Scientist: Our target is the bacteriophage lambda Replication protein O N-terminal domain-containing protein from Erysipelotrichales, or one domain of it: MAEKEVKKGYTGFSNELVNDPIIKNSKAWTLFSYCLFKAYFDDKYGEAGTFTTTQIEMRKNLNWDNKTLKKFMEFLKNKGYIDYKTTPQNTFIKMLNYKKWRGY

The starting design is an 81-residue minibinder: NLSPSQVRPTAILFFRFMRKLKEAGPKAKEAQLKIFQSYLRYLDLVANTNDPAELERLAKEFEAEGKRLLAEHEAAEAAAN

This is the structural model for those sequences.
């Protein structure tokens, strides 16, 4: 009942984004969704909209090879969805405009 | 290519499952990953169909699997406590 009252107008994720070119690219949407759920409500671990991971973990969870992960990480960065920084030990990912995508 | 009708019904469900598991805490990570992998399978399947009836069937299948995985997590948490 309450679910049908959550309208697309204030959940940026569910209104304009689902019609967005990103949703038409299955792998881009997959990586975006992964980042969003990893960063989602993690106030115990740091700033909302960010998370730290490894590329090994990401490839395993996505079932992707190195070239695919790198390609779509850059795709999301170039389109303004994320920023990231990689060190030998980890990758730090920040979702840009996280508050808009998190509209619940 | 994915259309809004292929993604929207399950995107809301997917993130609602994720919210429930995040509220349950860090031990929920395994369940979150399993639900995410089920979601990936759904997206792959719907990328190859335009049939509204098949899309509805696949969305219901994802919903059922997500509910099952959430229940398994809740049972495992109860057993641990």
């Amino acid at each position: 009942m309450a679910e049908k009252e959550v309208k697309k107008g204030y959940t940026g994720f569910s209104n304009e984004l689902v019609n967005d070119p990103i949703i038409k690219n299955s792998k881009a949407w997959t990586l975006f969704s992964y980042c969003l759920f990893k960063a989602y409500f993690d106030d115990k671990y740091g700033e909302a909209g960010t998370f730290t991971t490894t590329q090994i973990e990401m490839r395993k969870n996505l079932n992707w090879d190195n070239k695919t992960l790198k390609k779509f990480m850059e795709f999301l960065k170039n389109k303004g969805y994320i920023d990231y920084k990689t060190t030998p030990q980890n990758t730090f990912i920040k979702m840009l405009n996280y508050k808009k995508w998190r509209g619940y | 290519n994915l259309s809004p009708s292929q993604v929207r019904p399950t995107a809301i469900l997917f993130f609602r499952f994720m919210r429930k598991l995040k509220e349950a805490g860090p031990k929920a990570k395994e369940a979150q990953l399993k639900i995410f992998q089920s979601y990936l399978r759904y997206l792959d399947l719907v990328a190859n169909t335009n049939d509204p009836a098949e899309l509805e069937r696949l969305a219901k299948e994802f919903e059922a699997e997500g509910k099952r995985l959430l229940a398994e997590h809740e049972a495992a948490e109860a057993a641990a406590n």

How does it sit?

Colleague: Mainly on two helices. From the first, Phe14, Phe15 and Met18 meet a hydrophobic patch around the target's Phe13, Leu36 and Phe37. From the second, Phe36 lies against the target's Tyr34 and Phe37, while Tyr39 hydrogen-bonds to its Trp29. These structures and all the outcomes are computed, with no experimental check.

Scientist: Is a variant with Phe15 to Val and Arg19 to Ile worse at binding than the start?

Colleague: Yes, it's predicted to be worse. In the first helix, Phe15 contacts the target's Phe13, Ser33 and Leu36, and Arg19 reaches its Tyr104. The shorter replacements may fall short, but the variant has no reliable placement, and neither mutation can be blamed alone.

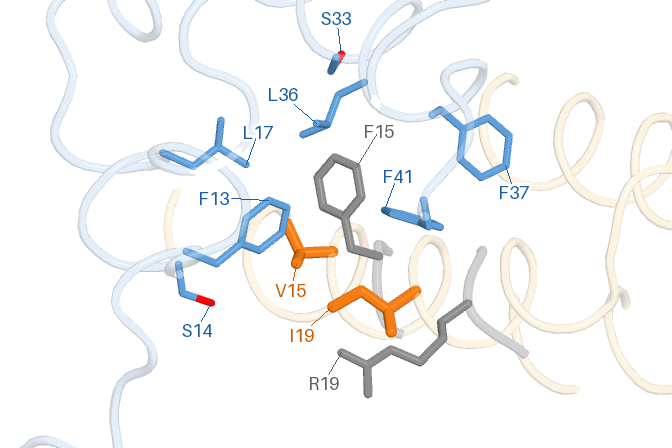
Phe15 to Val and Arg19 to Ile, with old side chains gray, new ones orange, and target residues including Phe13, Ser33 and Leu36 blue. Here and below, any dashes link polar atoms that lie close in one sampled model; a bond that most other predictions lack is treated as absent in the text.

Scientist: Give me a call on Phe36 to Val: keep, cut, or indifferent?

Colleague: Cut; predicted binding worsens sharply. This second-helix ring nestles among the target's Ser33, Tyr34, Phe37 and Leu62. Valine is probably too small to fill that space, and the binder's position becomes uncertain.

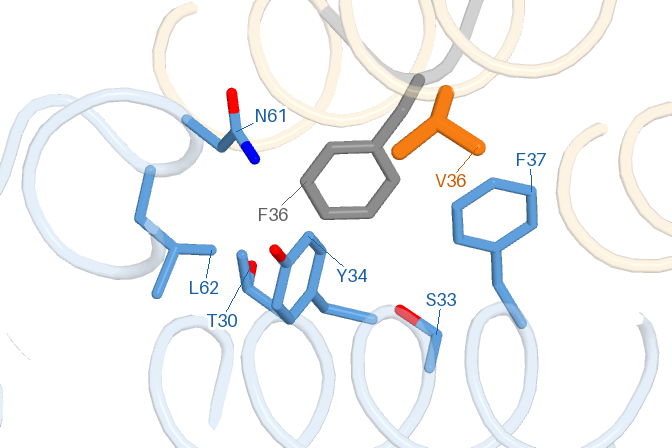
Phe36 to Val beside the target's Tyr34, Phe37 and Leu62.

Scientist: If we make Phe36 to Asp, do we lose affinity?

Colleague: Yes, predicted affinity falls steeply, and no dependable arrangement emerges. Aspartate removes the ring and brings a charge to a largely hydrophobic site, where shedding water is likely costly.

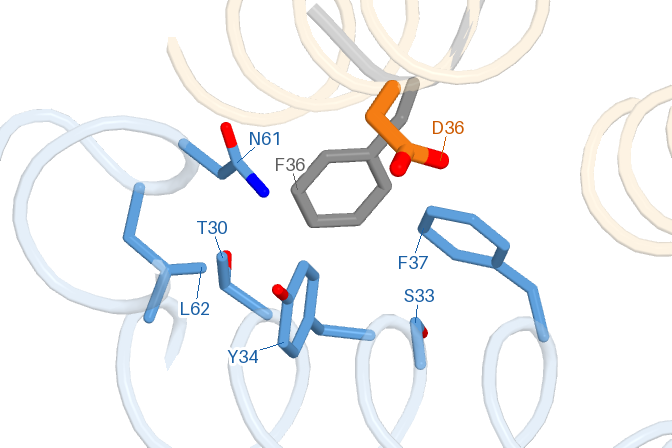
Phe36 to Asp, overlaid on the earlier pose, with the target's Tyr34, Phe37 and Leu62.

Scientist: Suppose the running best acquires Arg8 to Pro and Lys22 to Glu. Which way would binding move?

Colleague: Downward, by prediction. In the first helix, Arg8 touches the target's Val18 and hydrogen-bonds to its Asn19, while Lys22 rests on its Phe41. Proline could distort the helix and glutamate reverses a charge, but their effects can't be separated, and the new contacts are unclear.

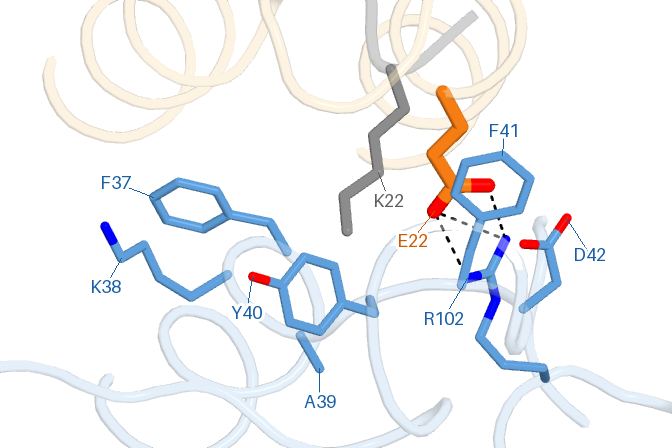
Lys22 to Glu near the target's Tyr40, Phe41 and Asp42.

Scientist: Does the Tyr39 to Asn variant bind worse than the running best?

Colleague: Yes, far worse in the prediction. From the second helix, Tyr39 hydrogen-bonds to the target's Trp29. Asparagine can hydrogen-bond too, but probably lacks the reach, and the variant finds no convincing fit.

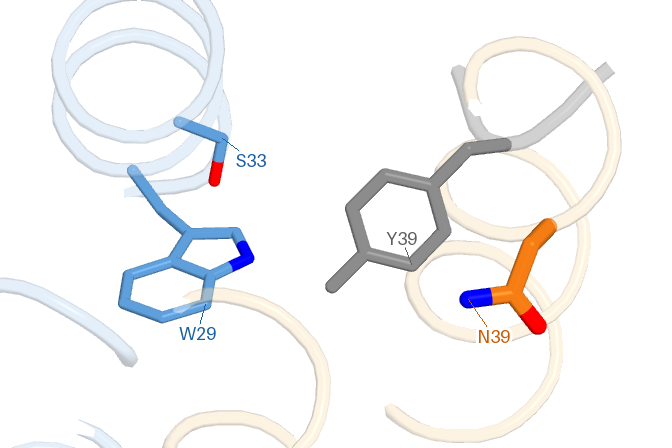
Tyr39 to Asn, overlaid on the earlier pose, with the target's Trp29 and Ser33.

Scientist: Keep, cut, or indifferent on Asn1 to Asp?

Colleague: Keep; predicted binding improves, making this the running best. In the opening loop, asparagine grazes the target's Lys24, and aspartate grazes its Asn25 too. The negative charge may suit that lysine. Elsewhere, the binder's Ile12 gains the target's Val18, and its Met18 and Gln32 gain the target's Phe41, though its Phe36 leaves the target's Ser33.

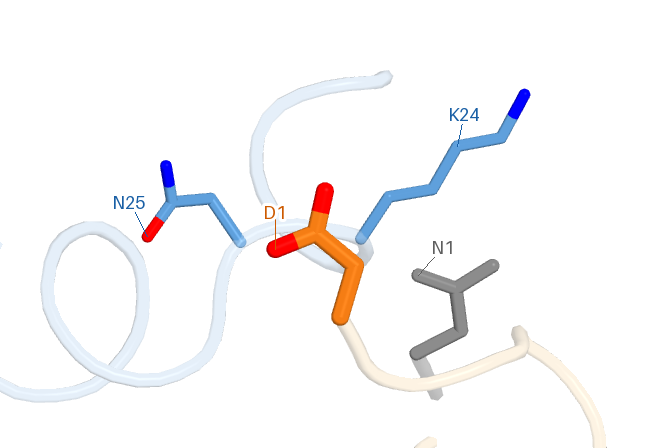
Asn1 to Asp beside the target's Lys24 and Asn25.

Scientist: Does Phe36 to Trp cost us affinity?

Colleague: Yes, computed affinity drops greatly. Phenylalanine fits against the target's Tyr34, Phe37 and Leu62, whereas tryptophan leaves the docking unresolved. With valine and aspartate also losing, the site seems selective for size and shape as well as hydrophobicity.

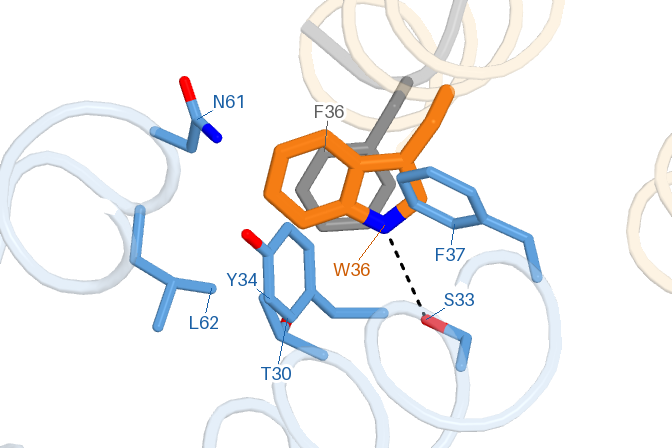
Phe36 to Trp among the target's Tyr34, Phe37 and Leu62.

Scientist: If the running best acquires Ala28 to Gly, where would binding go?

Colleague: Probably nowhere; the prediction is about flat, so alanine stays. This loop residue only brushes the target's Phe41, and glycine makes no lasting contact. Other changes may cancel out: the binder's Lys22 gains hydrogen bonds to the target's backbone, while its Arg8 loses one.

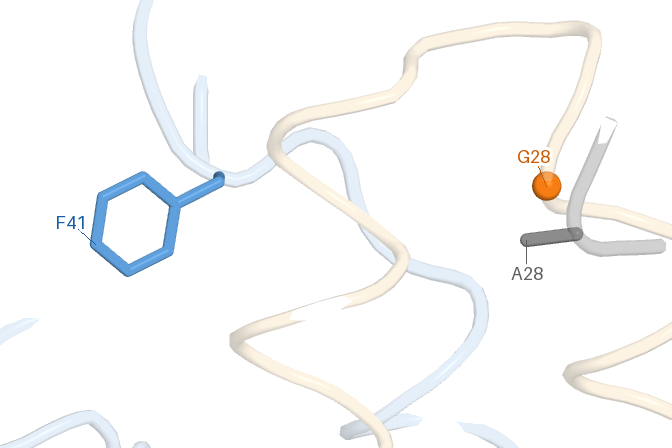
Ala28 to Gly near the target's Phe41.

Scientist: Is Phe15 to Val with Gln32 to Met worse than the running best?

Colleague: Yes, predicted binding is much worse, with no trustworthy placement. The binder's Phe15 contacts the target's Phe13, Leu17, Trp29, Ser33 and Leu36, while Gln32, in the second helix, meets the target's Phe37 and Phe41. Both steps with Val15 lose, suggesting the ring matters, though neither isolates it.

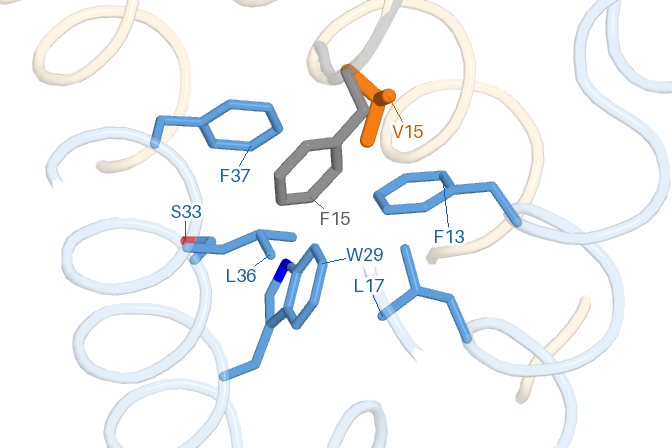
Phe15 to Val with the target's Phe13, Leu17, Trp29 and Leu36.

Scientist: What's your call on Asp1 to Glu with Leu33 to Tyr?

Colleague: Cut; modelled binding worsens. Glutamate still only skims the target around Lys24, while the second helix's residue 33 trades the target's Asn61 for its Phe41. The binder's Leu2 and Arg8 lose hydrogen bonds to the target's Lys24 and Asn19, respectively. Either mutation could be responsible.

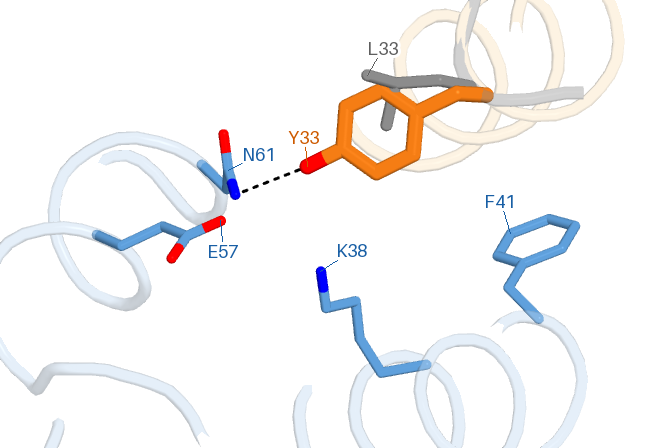
Leu33 to Tyr, with the old binder overlaid on the new pose, near the target's Phe41 and Asn61.

Scientist: If we make Arg8 to Asn, do we lose affinity?

Colleague: Yes, it's expected to fall. Arginine hydrogen-bonds to the target's Asn19 and Val18 backbone, whereas asparagine just grazes its Ile23, probably for lack of length. The binder also shifts, and its Leu2 loses its backbone hydrogen bond to the target's Lys24.

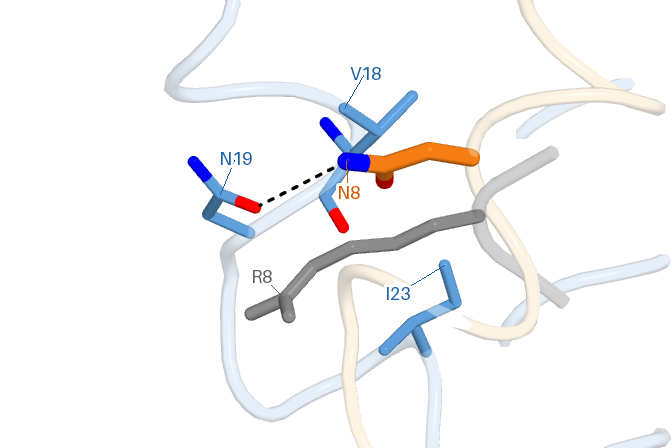
Arg8 to Asn beside the target's Val18, Asn19 and Ile23.

Scientist: Which direction would binding take with Tyr39 to Gln?

Colleague: Far downward, the prediction says. Tyrosine's hydrogen bond to the target's Trp29 gives way to an uncertain interface. Glutamine is longer than asparagine, yet both lose heavily, so the rigid ring may be needed to position the bonding group.

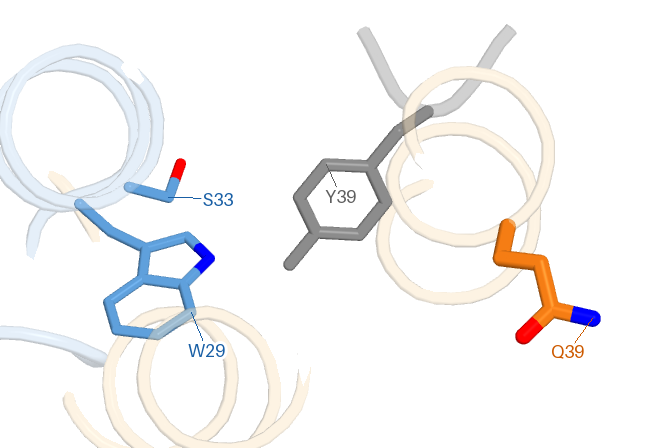
Tyr39 to Gln, overlaid on the earlier pose, with the target's Trp29 and Ser33.

Scientist: Is the Lys22 to Leu variant a worse binder than the running best?

Colleague: Yes, by a wide predicted margin. Lysine lies along the target's Tyr40 and Phe41 and hydrogen-bonds to that tyrosine's backbone. Leucine's side chain can't donate a hydrogen bond, which may be why the variant has no settled position.

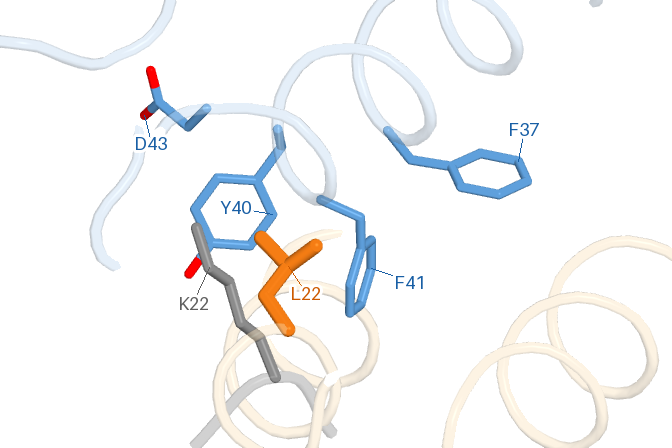
Lys22 to Leu, overlaid on the earlier pose, with the target's Tyr40 and Phe41.

Scientist: Arg41 to Lys with Asn48 to Asp: keep, cut, or indifferent?

Colleague: Keep; computed binding improves, and both join the running best. Neither second-helix position holds a contact with the target before or after, so contacts don't explain the gain.

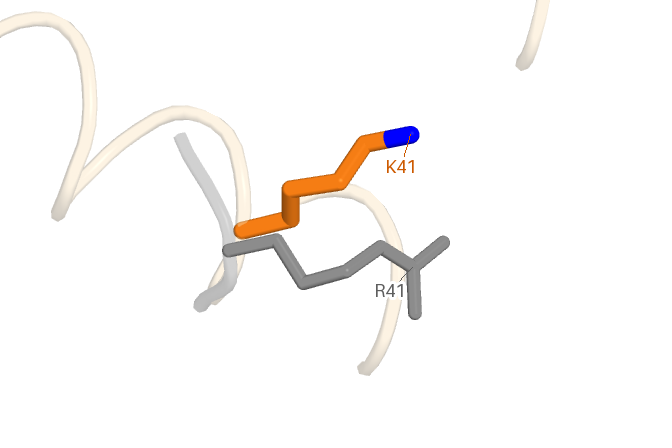
Arg41 to Lys, with no target residue close enough to draw.

Scientist: Would Lys22 to Met lose us affinity?

Colleague: Yes, a great deal, by prediction. Methionine keeps the target's Phe41 but loses both the contact and the hydrogen bond with its Tyr40. The binder's Gln37 also loses a hydrogen bond to the target's Asn61 backbone. As with leucine, hydrophobic bulk seems a poor substitute for lysine's charged tip.

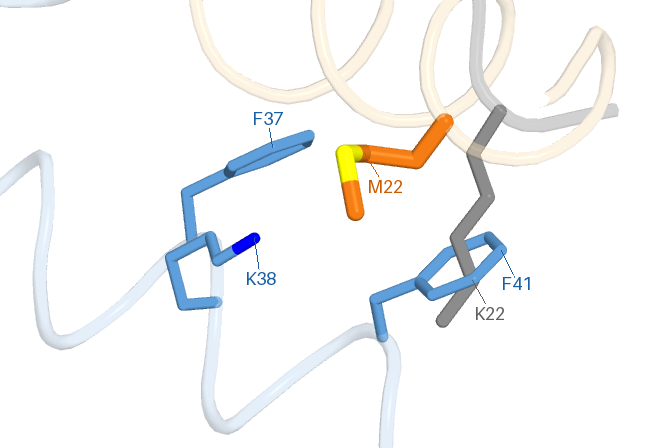
Lys22 to Met, with the old binder overlaid on the new pose, near the target's Phe37 and Phe41.

Scientist: Imagine the running best acquires Lys20 to Phe. Which way would binding move?

Colleague: Strongly upward in the prediction, so it becomes the running best. Neither side chain at this first-helix position steadily touches the target, but the binder shifts. Its Thr10 gains the target's Ile23 and Trp29, and its Phe14 gains the target's Phe13, while its Leu2, Val7 and Arg8 give up some contacts. The benefit appears indirect, perhaps through how the binder's helices settle together.

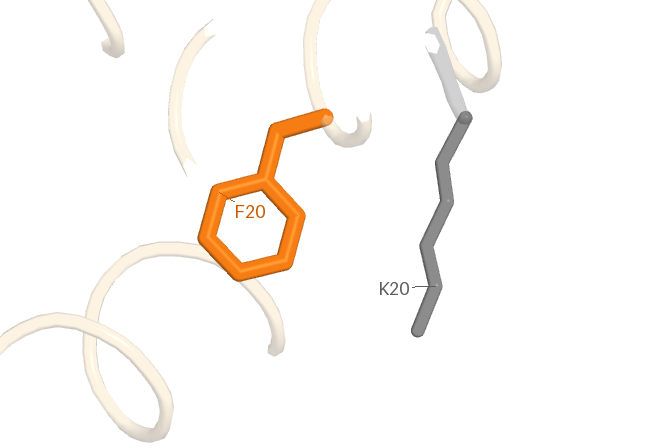
Lys20 to Phe, with the old binder overlaid on the new pose and no target residue close enough to draw.

Scientist: Which design is best overall?

Colleague: The one carrying Asn1 to Asp, Lys20 to Phe, Arg41 to Lys and Asn48 to Asp. It has a confidently modelled interface and is predicted to bind far better than the start. Its sequence is: DLSPSQVRPTAILFFRFMRFLKEAGPKAKEAQLKIFQSYLKYLDLVADTNDPAELERLAKEFEAEGKRLLAEHEAAEAAAN

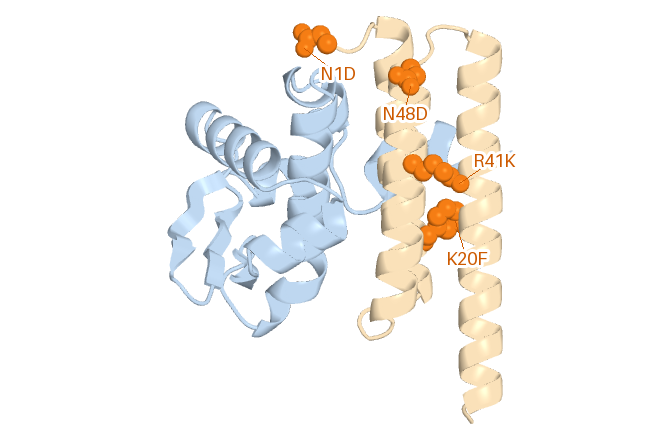
The final complex, with the target pale blue, the binder pale orange, and side chains that differ from the start as orange spheres.

Scientist: So what does this target want from a binder?

Colleague: The predictions favor aromatic and other hydrophobic side chains over its Phe13, Val18, Trp29, Phe37 and Leu62, supplied by binder residues such as Phe14, Phe15, Met18 and Phe36. At position 36, phenylalanine beats the smaller, larger and charged alternatives tried.

They also favor hydrogen-bonding groups with reach. In the final design, the binder's Tyr39 bonds to the target's Trp29 and Ser33, and its Lys22 to the target's Thr11 backbone. The binder's Arg8 matters in the earlier pose, though it isn't among the final contacts.

By these predictions, avoid amides at binder position 39, purely hydrophobic side chains at 22, and probably shrinking 15. Keep those anchors and explore around them, since every gain here comes from the edge of the interface or outside it.